# Designing a minibinder for a Vagococcus ribosomal-protein-alanine N-acetyltransferase

Target sequence: MKLEARIMLNGFNFFKHPFITDALSSINFSHPEHTIDKTALSDIGALQNILKDIYGKSPWSYSIFIMELTPGSKSIYFNYLIGKKIVGFIGIRIQGINAHITNLSILTEYQGKGYGGQLMTYAVDYSIRRGCREMTLEVSKENLPAIALYERFGFTVRGLKKAYYKRSGEDALDMIYYLRGDDDVSID

Starting binder: MEFSFDEIFKKASDIFVAAQGGYYYLFFKYKGRTHIIQFDKKNNPELREFFESKGLRFSPRFLFL

A model of the two together, with the target as the first chain:
Amino acid sequence: MKLEARIMLNGFNFFKHPFITDALSSINFSHPEHTIDKTALSDIGALQNILKDIYGKSPWSYSIFIMELTPGSKSIYFNYLIGKKIVGFIGIRIQGINAHITNLSILTEYQGKGYGGQLMTYAVDYSIRRGCREMTLEVSKENLPAIALYERFGFTVRGLKKAYYKRSGEDALDMIYYLRGDDDVSID
Amino acid sequence: MEFSFDEIFKKASDIFVAAQGGYYYLFFKYKGRTHIIQFDKKNNPELREFFESKGLRFSPRFLFL
């Protein structure tokens, strides 16, 4: 039984019993190991396999990943793992107050389970801790599912980049999510 | 893996919570790795107040329903 769905003490009303808050603190629970790790150069093969799974072939070469993951670049990547299996990743490029999402990809078998949203949530928190005040991305205007996800997350369209994708000639929506400072949001 | 909330709040860092749809999510860094635990809201109605009692807040920016 996975705790993340099932921490329930059998109809017991916790607010009627103040000591139950202390009891919750000590309860051991088990869950499948879901983790987020910083992407390493040794992970490039796994990331290419994820892109191949999604697109049929990886649109990013090994050398593009090398450039993105090289120390000193403005980019940082994070993997979503279930146990030891890398099932998705996100890349962001930080320049000043801007965190730009370069890639968010989840294996097709693992899509629709909230992992992309969890990676985004992590990236938002990471970017806030790094002093960013905004996040941006480009998305094909034909990619309606991705646009809907980003809009649900709080991104809004800022502009259009014509013929942004060289291979397809597709236009891209330029989307932005304002992170807003701590003074506007209660964060502890 | 096996955790208790006591262990998490004593030993982990970078702890934060989010709520989305029917779930609460707890993120925490423990032994160099960021862990995520999903809790069903219906089965865990007490967890919002519990996390808040530990000094965590559900930021509006992490709410997307």

All structures and binding effects described here are computed predictions, not measurements.

## Round 1: R33F, K54I, R61K

Binder R33 forms salt bridges with target E33 and D37, helix residue K54 hydrogen-bonds to target S25, and loop residue R61 touches target I128, Y177 and R180. What do R33F, K54I and R61K do to the starting design?

Prediction: The design ranks lower and is set aside. The binder shifts, F33 rests against target T35 and D37 without salt bridges, I54 meets target F12 and F14, and K61 loses target I128 and R180. Lost polar contacts probably contribute, though no single substitution can be blamed.

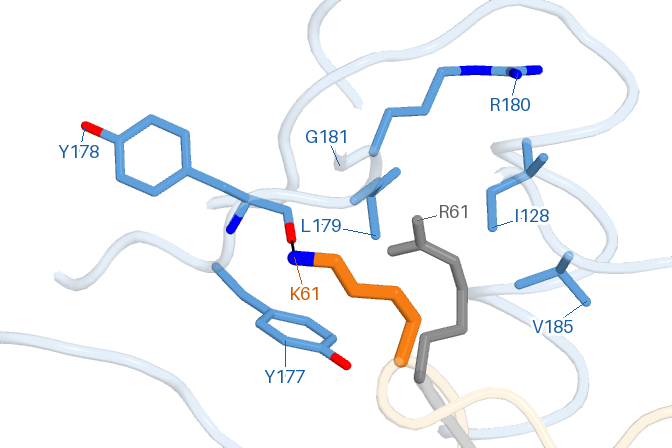
R61K near target I128, Y177, Y178 and R180, with the old side chain gray, the new one orange and target residues blue. Only one of the repeated predictions is pictured each time, with dashes for its possible hydrogen bonds; the text follows the consensus of the predictions, so the two can differ.

## Round 2: R33V, N44I, G55R

Besides its salt bridges, binder R33 hydrogen-bonds to target T35. In the binder's loops, N44 grazes target A5 and I7, while G55 makes no lasting contact. How do R33V, N44I and G55R fare?

Prediction: Binding is computed to be weaker, so the starting design stays. V33 only leans on target T35, and neither I44 nor R55 engages the target. The binder moves, losing its first strand's backbone bonds to target F29 and H31. Removing a positive charge beside acidic target residues is a plausible cause.

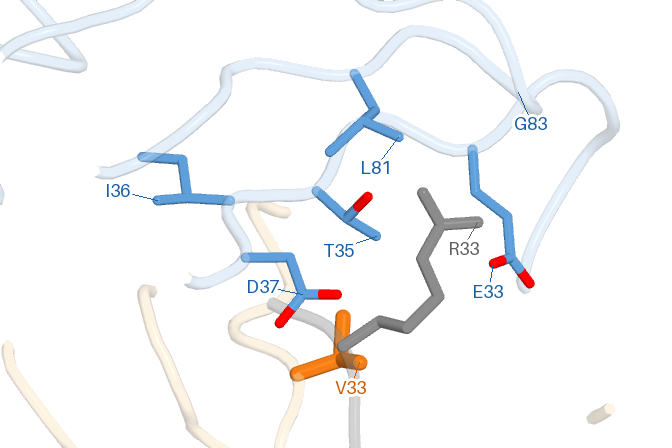
R33V beside target E33, T35 and D37.

## Round 3: D6L, H35E, F64Y

Binder D6 sits against target S25, strand residue H35 against target T35, and tail residue F64 against target F153. What follows from D6L, H35E and F64Y?

Prediction: The set is expected to reduce affinity and is dropped. In a shifted pose, L6 keeps only the backbone bond to target S25, while E35 and Y64 hardly reach the target. The glutamate may be unwelcome near target E33 and D37, but its effect is not isolated.

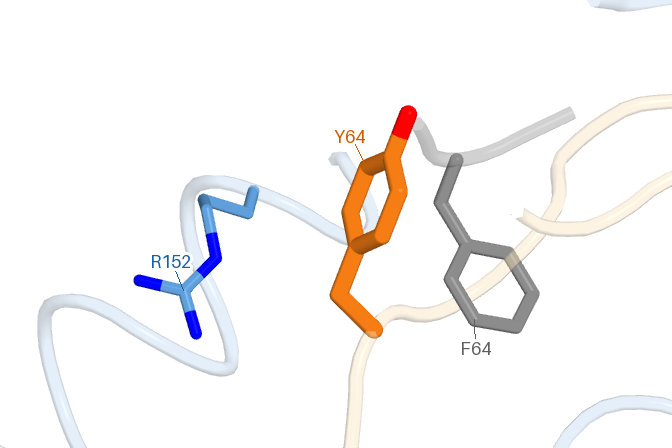
F64Y near target R152, with the old binder overlaid on the new pose.

## Round 4: D14H, N43D, L63D

In the binder's loops, D14 forms a salt bridge with target R129, N43 brushes target R6, and L63 has no stable partner. What is the effect of D14H, N43D and L63D?

Prediction: The design ranks far higher and becomes the best design so far, carrying all three forward. H14 hydrogen-bonds to target D125 and R129. D43 forms a salt bridge with target R6, despite the like charge of target E4 nearby, and D63 remains unengaged. Binder Q20, R61 and L65 gain hydrogen bonds to target T121, Y177 and R152, respectively. This wider polar network may explain the gain, but the credit belongs to the set.

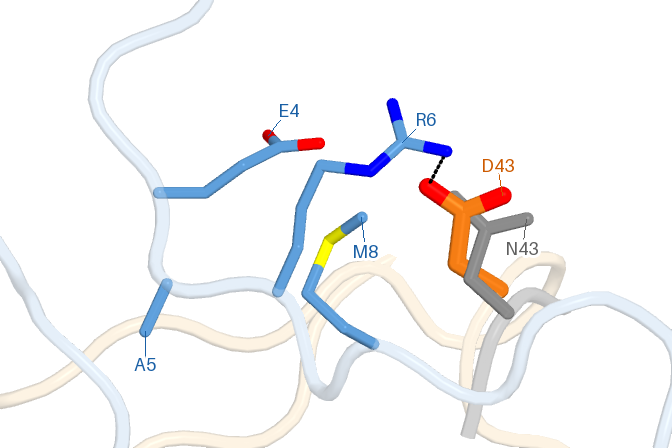
N43D beside target E4 and R6.

## Round 5: F16H, R33L, T34N

On the binder's sheet, F16 touches target D125, R33 pairs with target E33 and D37, and T34 touches target Y122 and bonds to the backbone of target I36. How do F16H, R33L and T34N compare with the best design so far?

Prediction: They are computed to be strongly unfavorable and are discarded. No reliable binding arrangement emerges, so new contacts cannot be read. Leucine cannot form arginine's salt bridges, but the other substitutions may matter too.

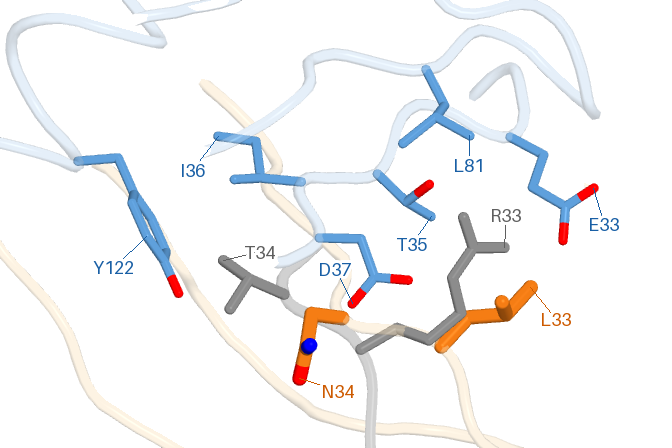
R33L and T34N with target E33, T35, I36, D37 and Y122.

## Round 6: P60Y

Binder P60, in the tail, only skims target S186. What does P60Y do?

Prediction: Predicted binding is weaker, and proline stays. Y60 makes just a glancing contact with target D182. Further along, binder R61 loses a hydrogen bond to target Y177, F62 leaves target D125, and L65 loses its bond to target R152. Proline's rigid ring may help position the tail.

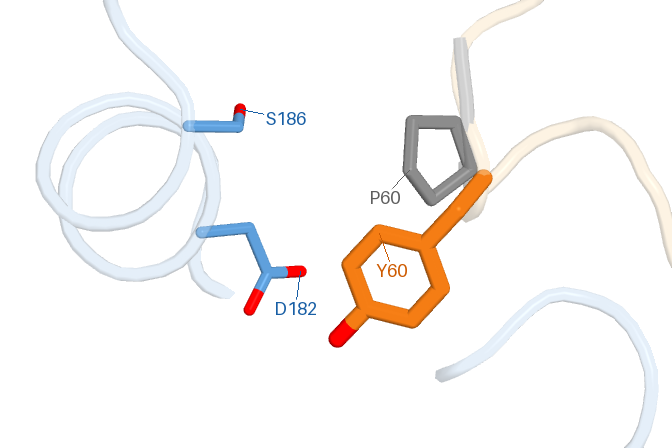
P60Y near target D182 and S186.

## Round 7: F3Y

Binder F3, in the first strand, pairs its backbone with target F29 and lies against target F29 and H31. How does F3Y fare?

Prediction: This substitution is expected to enhance affinity and joins the best design so far. Y3 keeps the same contacts, while binder I36 gains contact with target T35 and the backbone of binder Q38 bonds to target H31. The added hydroxyl has no evident partner, so the local contacts do not explain the gain.

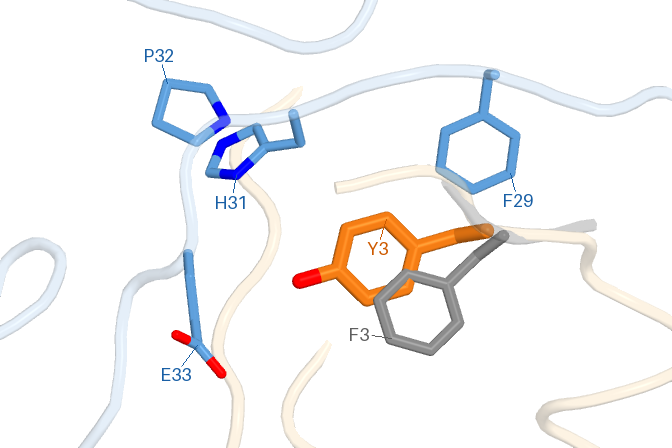
F3Y beside target F29, H31, P32 and E33.

## Round 8: I37Y

Binder I37, in the fourth strand, also nestles against target F29 and H31. What happens with I37Y?

Prediction: The design ranks lower, so isoleucine remains. Y37 finds no lasting contact, the binder shifts, and its first strand loses backbone bonds to target F29 and H31. Tyrosine is probably too bulky for this space.

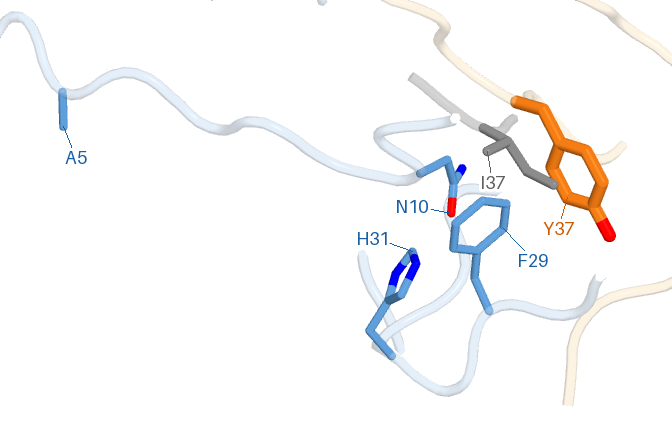
I37Y near target A5, F29 and H31.

## Round 9: Y3H, Q38H, F64Q

Binder Y3 lies against target F29 and H31, Q38 bonds through its backbone to target A5 and H31, and F64 touches target R152 and F153. What comes of Y3H, Q38H and F64Q?

Prediction: The combination is computed to be unfavorable and is not kept. H3 retains only its backbone bond to target F29. H38 trades its backbone bonds for hydrogen bonds to target Y80 and Q118, and Q64 bonds to the backbone of target R152 but leaves F153. The new bonds apparently do not repay the lost packing and strand pairing.

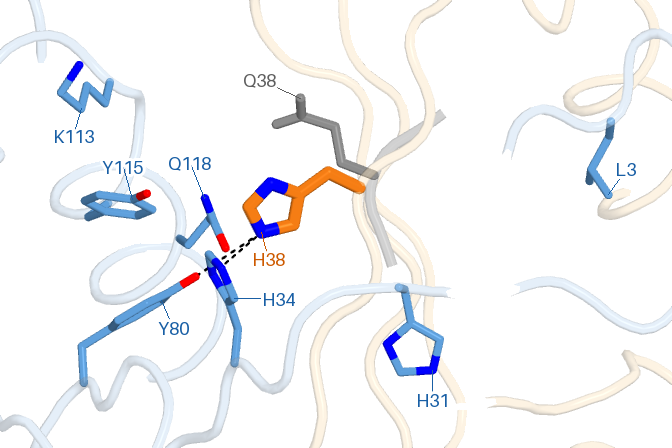
Q38H among target H31, H34, Y80 and Q118.

## Round 10: E2T, F5I, F39M

Binder E2 grazes target N28 to S30. In the binder's first helix, F5 touches target I7, S25 and F29, while strand residue F39 touches target A5, I7 and F29. How do E2T, F5I and F39M rank?

Prediction: They rank much lower and are dropped. T2 hydrogen-bonds to target N28, but I5 exchanges target I7 for L24, and M39 has no firm contact. Binder M1 and D6 also lose backbone bonds to the target. Removing both rings probably leaves the hydrophobic patch at target I7 and F29 poorly covered.

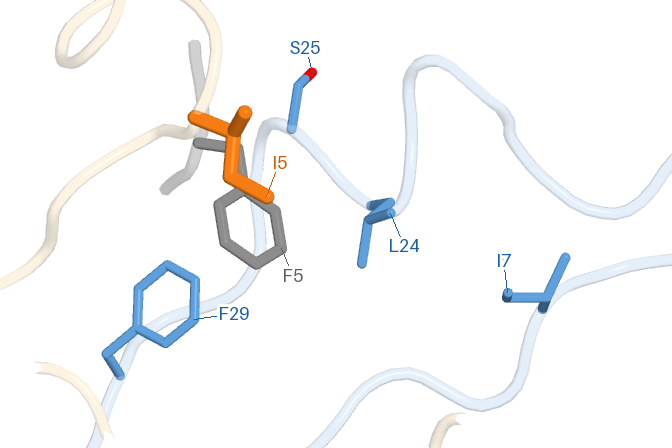
F5I among target I7, L24, S25 and F29.

## Round 11: I37V

Binder I37 contacts target F29 and H31. What does I37V, shorter by one carbon, do?

Prediction: Affinity is expected to fall, and isoleucine is retained. V37 touches the same residues, but binder F5 and F39 lose target I7, and F39 also loses target A5. Together with I37Y, this suggests a space fitted to isoleucine, whose size supports the neighboring rings.

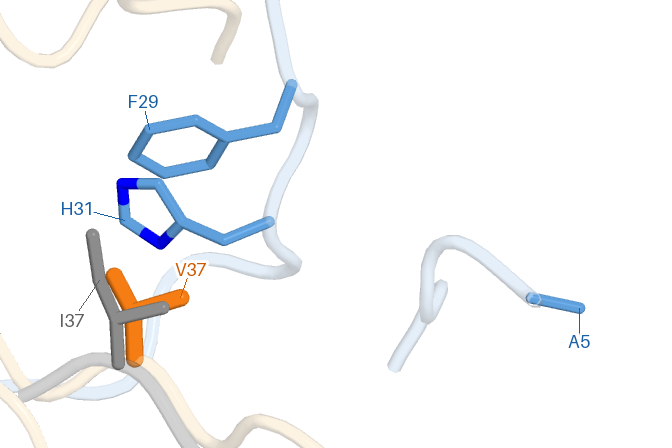
I37V beside target A5, F29 and H31.

## Round 12: S4Y, D6N, F62H

Binder S4 lightly brushes target S25 and I27 to F29, D6 bonds to the backbone of target S25, and F62 lies across target T121, V124 and D125. What is the result of S4Y, D6N and F62H?

Prediction: Predicted binding is much weaker, and the set is discarded. The binder shifts, with Y4 reaching target T21, N6 disengaging and H62 keeping only target T121. The first strand also loses its backbone pairing. Disruption at both ends of the binder may explain the size of the drop.

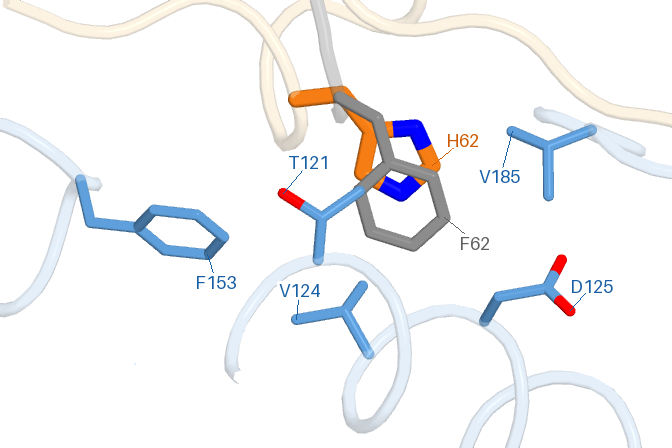
F62H near target T121, V124 and D125.

## Round 13: F62Q

Binder F62 covers T121, V124 and D125 on a target helix. How does F62Q fare alone?

Prediction: It is computed to be unfavorable, so phenylalanine stays. Q62 only skims target T121, V124 and Y177, and binder R61 loses target I128 and its hydrogen bond to Y177. As with histidine, a smaller, more polar side chain seems unable to cover this surface.

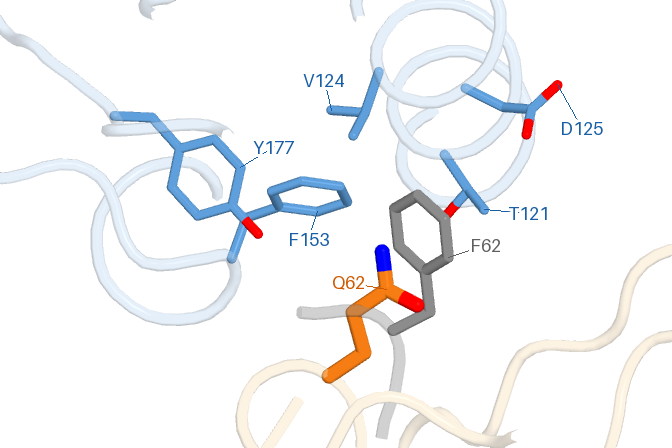
F62Q near target T121, V124, D125 and Y177.

## Round 14: F27Y

Binder F27, in the third strand, rests against target Q118 and T121. What does F27Y change?

Prediction: The rank is essentially unchanged, and F27 is kept. Y27 preserves the packing and hydrogen-bonds to the side chain and backbone of target Q118, while binder I36 loses target T35. The new bonds may merely offset the cost of taking the hydroxyl out of water.

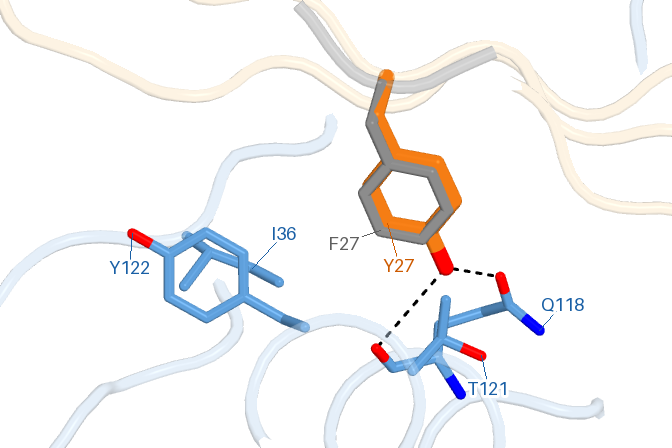
F27Y beside target Q118, T121 and Y122.

## Round 15: M1H, E2I, I36H

Binder M1 pairs with target H31 and touches target E33, and E2 grazes target N28 to S30. Binder I36 pairs with target H34 and contacts target H34, T35, I36 and Y80. How do M1H, E2I and I36H fare?

Prediction: The design ranks lower and is set aside. H1 keeps methionine's contacts, and I2 settles against target N28 and S30. H36 retains the backbone pairing and hydrogen-bonds to target Y80 and Q118, but no longer packs against target H34, T35 or I36. That lost packing is a plausible cause, though not an isolated one.

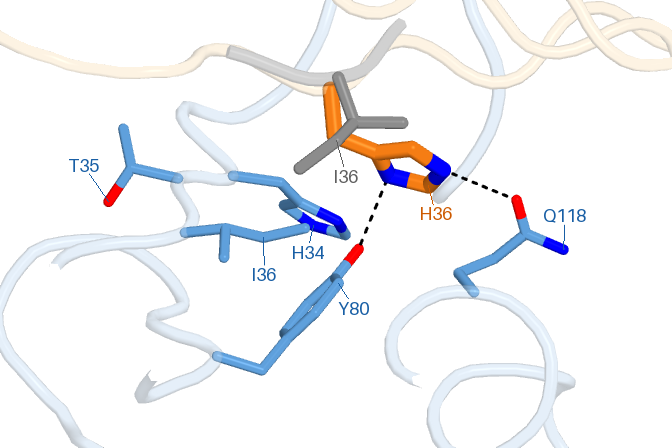
I36H among target H34, T35, I36, Y80 and Q118.

## The final design

The overall best carries F3Y, D14H, N43D and L63D. It ranks far higher than the start, and its interface is predicted with confidence.

Final binder: MEYSFDEIFKKASHIFVAAQGGYYYLFFKYKGRTHIIQFDKKDNPELREFFESKGLRFSPRFDFL

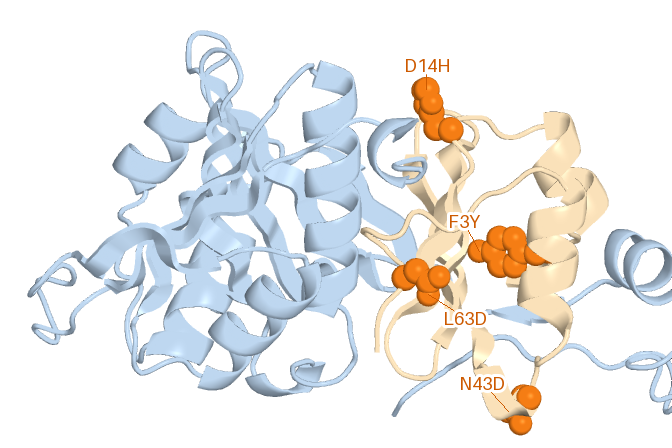
The final complex, with the target pale blue, the binder pale orange and side chains that differ from the start as orange spheres.

## What this target wants from a binder

The predictions favor backbone pairing along the target's strands: binder M1 and Y3 with target H31 and F29, and binder T34 and I36 with target I36 and H34. Around target F29, they favor a hydrophobic cluster, with tyrosine over phenylalanine at binder position 3 and isoleucine over valine or tyrosine at 37. Rings at binder 5 and 39 and isoleucine at 36 also appear useful, though they are only changed in combination.

Binder R33 suits the acidic target E33 and D37. Every design with a hydrophobic replacement ranks lower, always alongside other substitutions. Against target Q118 and T121, binder position 27 accepts phenylalanine or tyrosine. In the binder's tail, the predictions favor P60 and F62, with R61 reaching target I128, Y177 and R180 and F64 meeting target R152 and F153. Binder H14, D43 and D63 are favored as a group, although none is among the final model's steady contacts.

The predictions argue against crowding or trimming binder position 37, making position 62 polar, and disturbing the first strand's pairing. Extra hydrogen bonds bring no predicted gain where they come at the cost of close packing.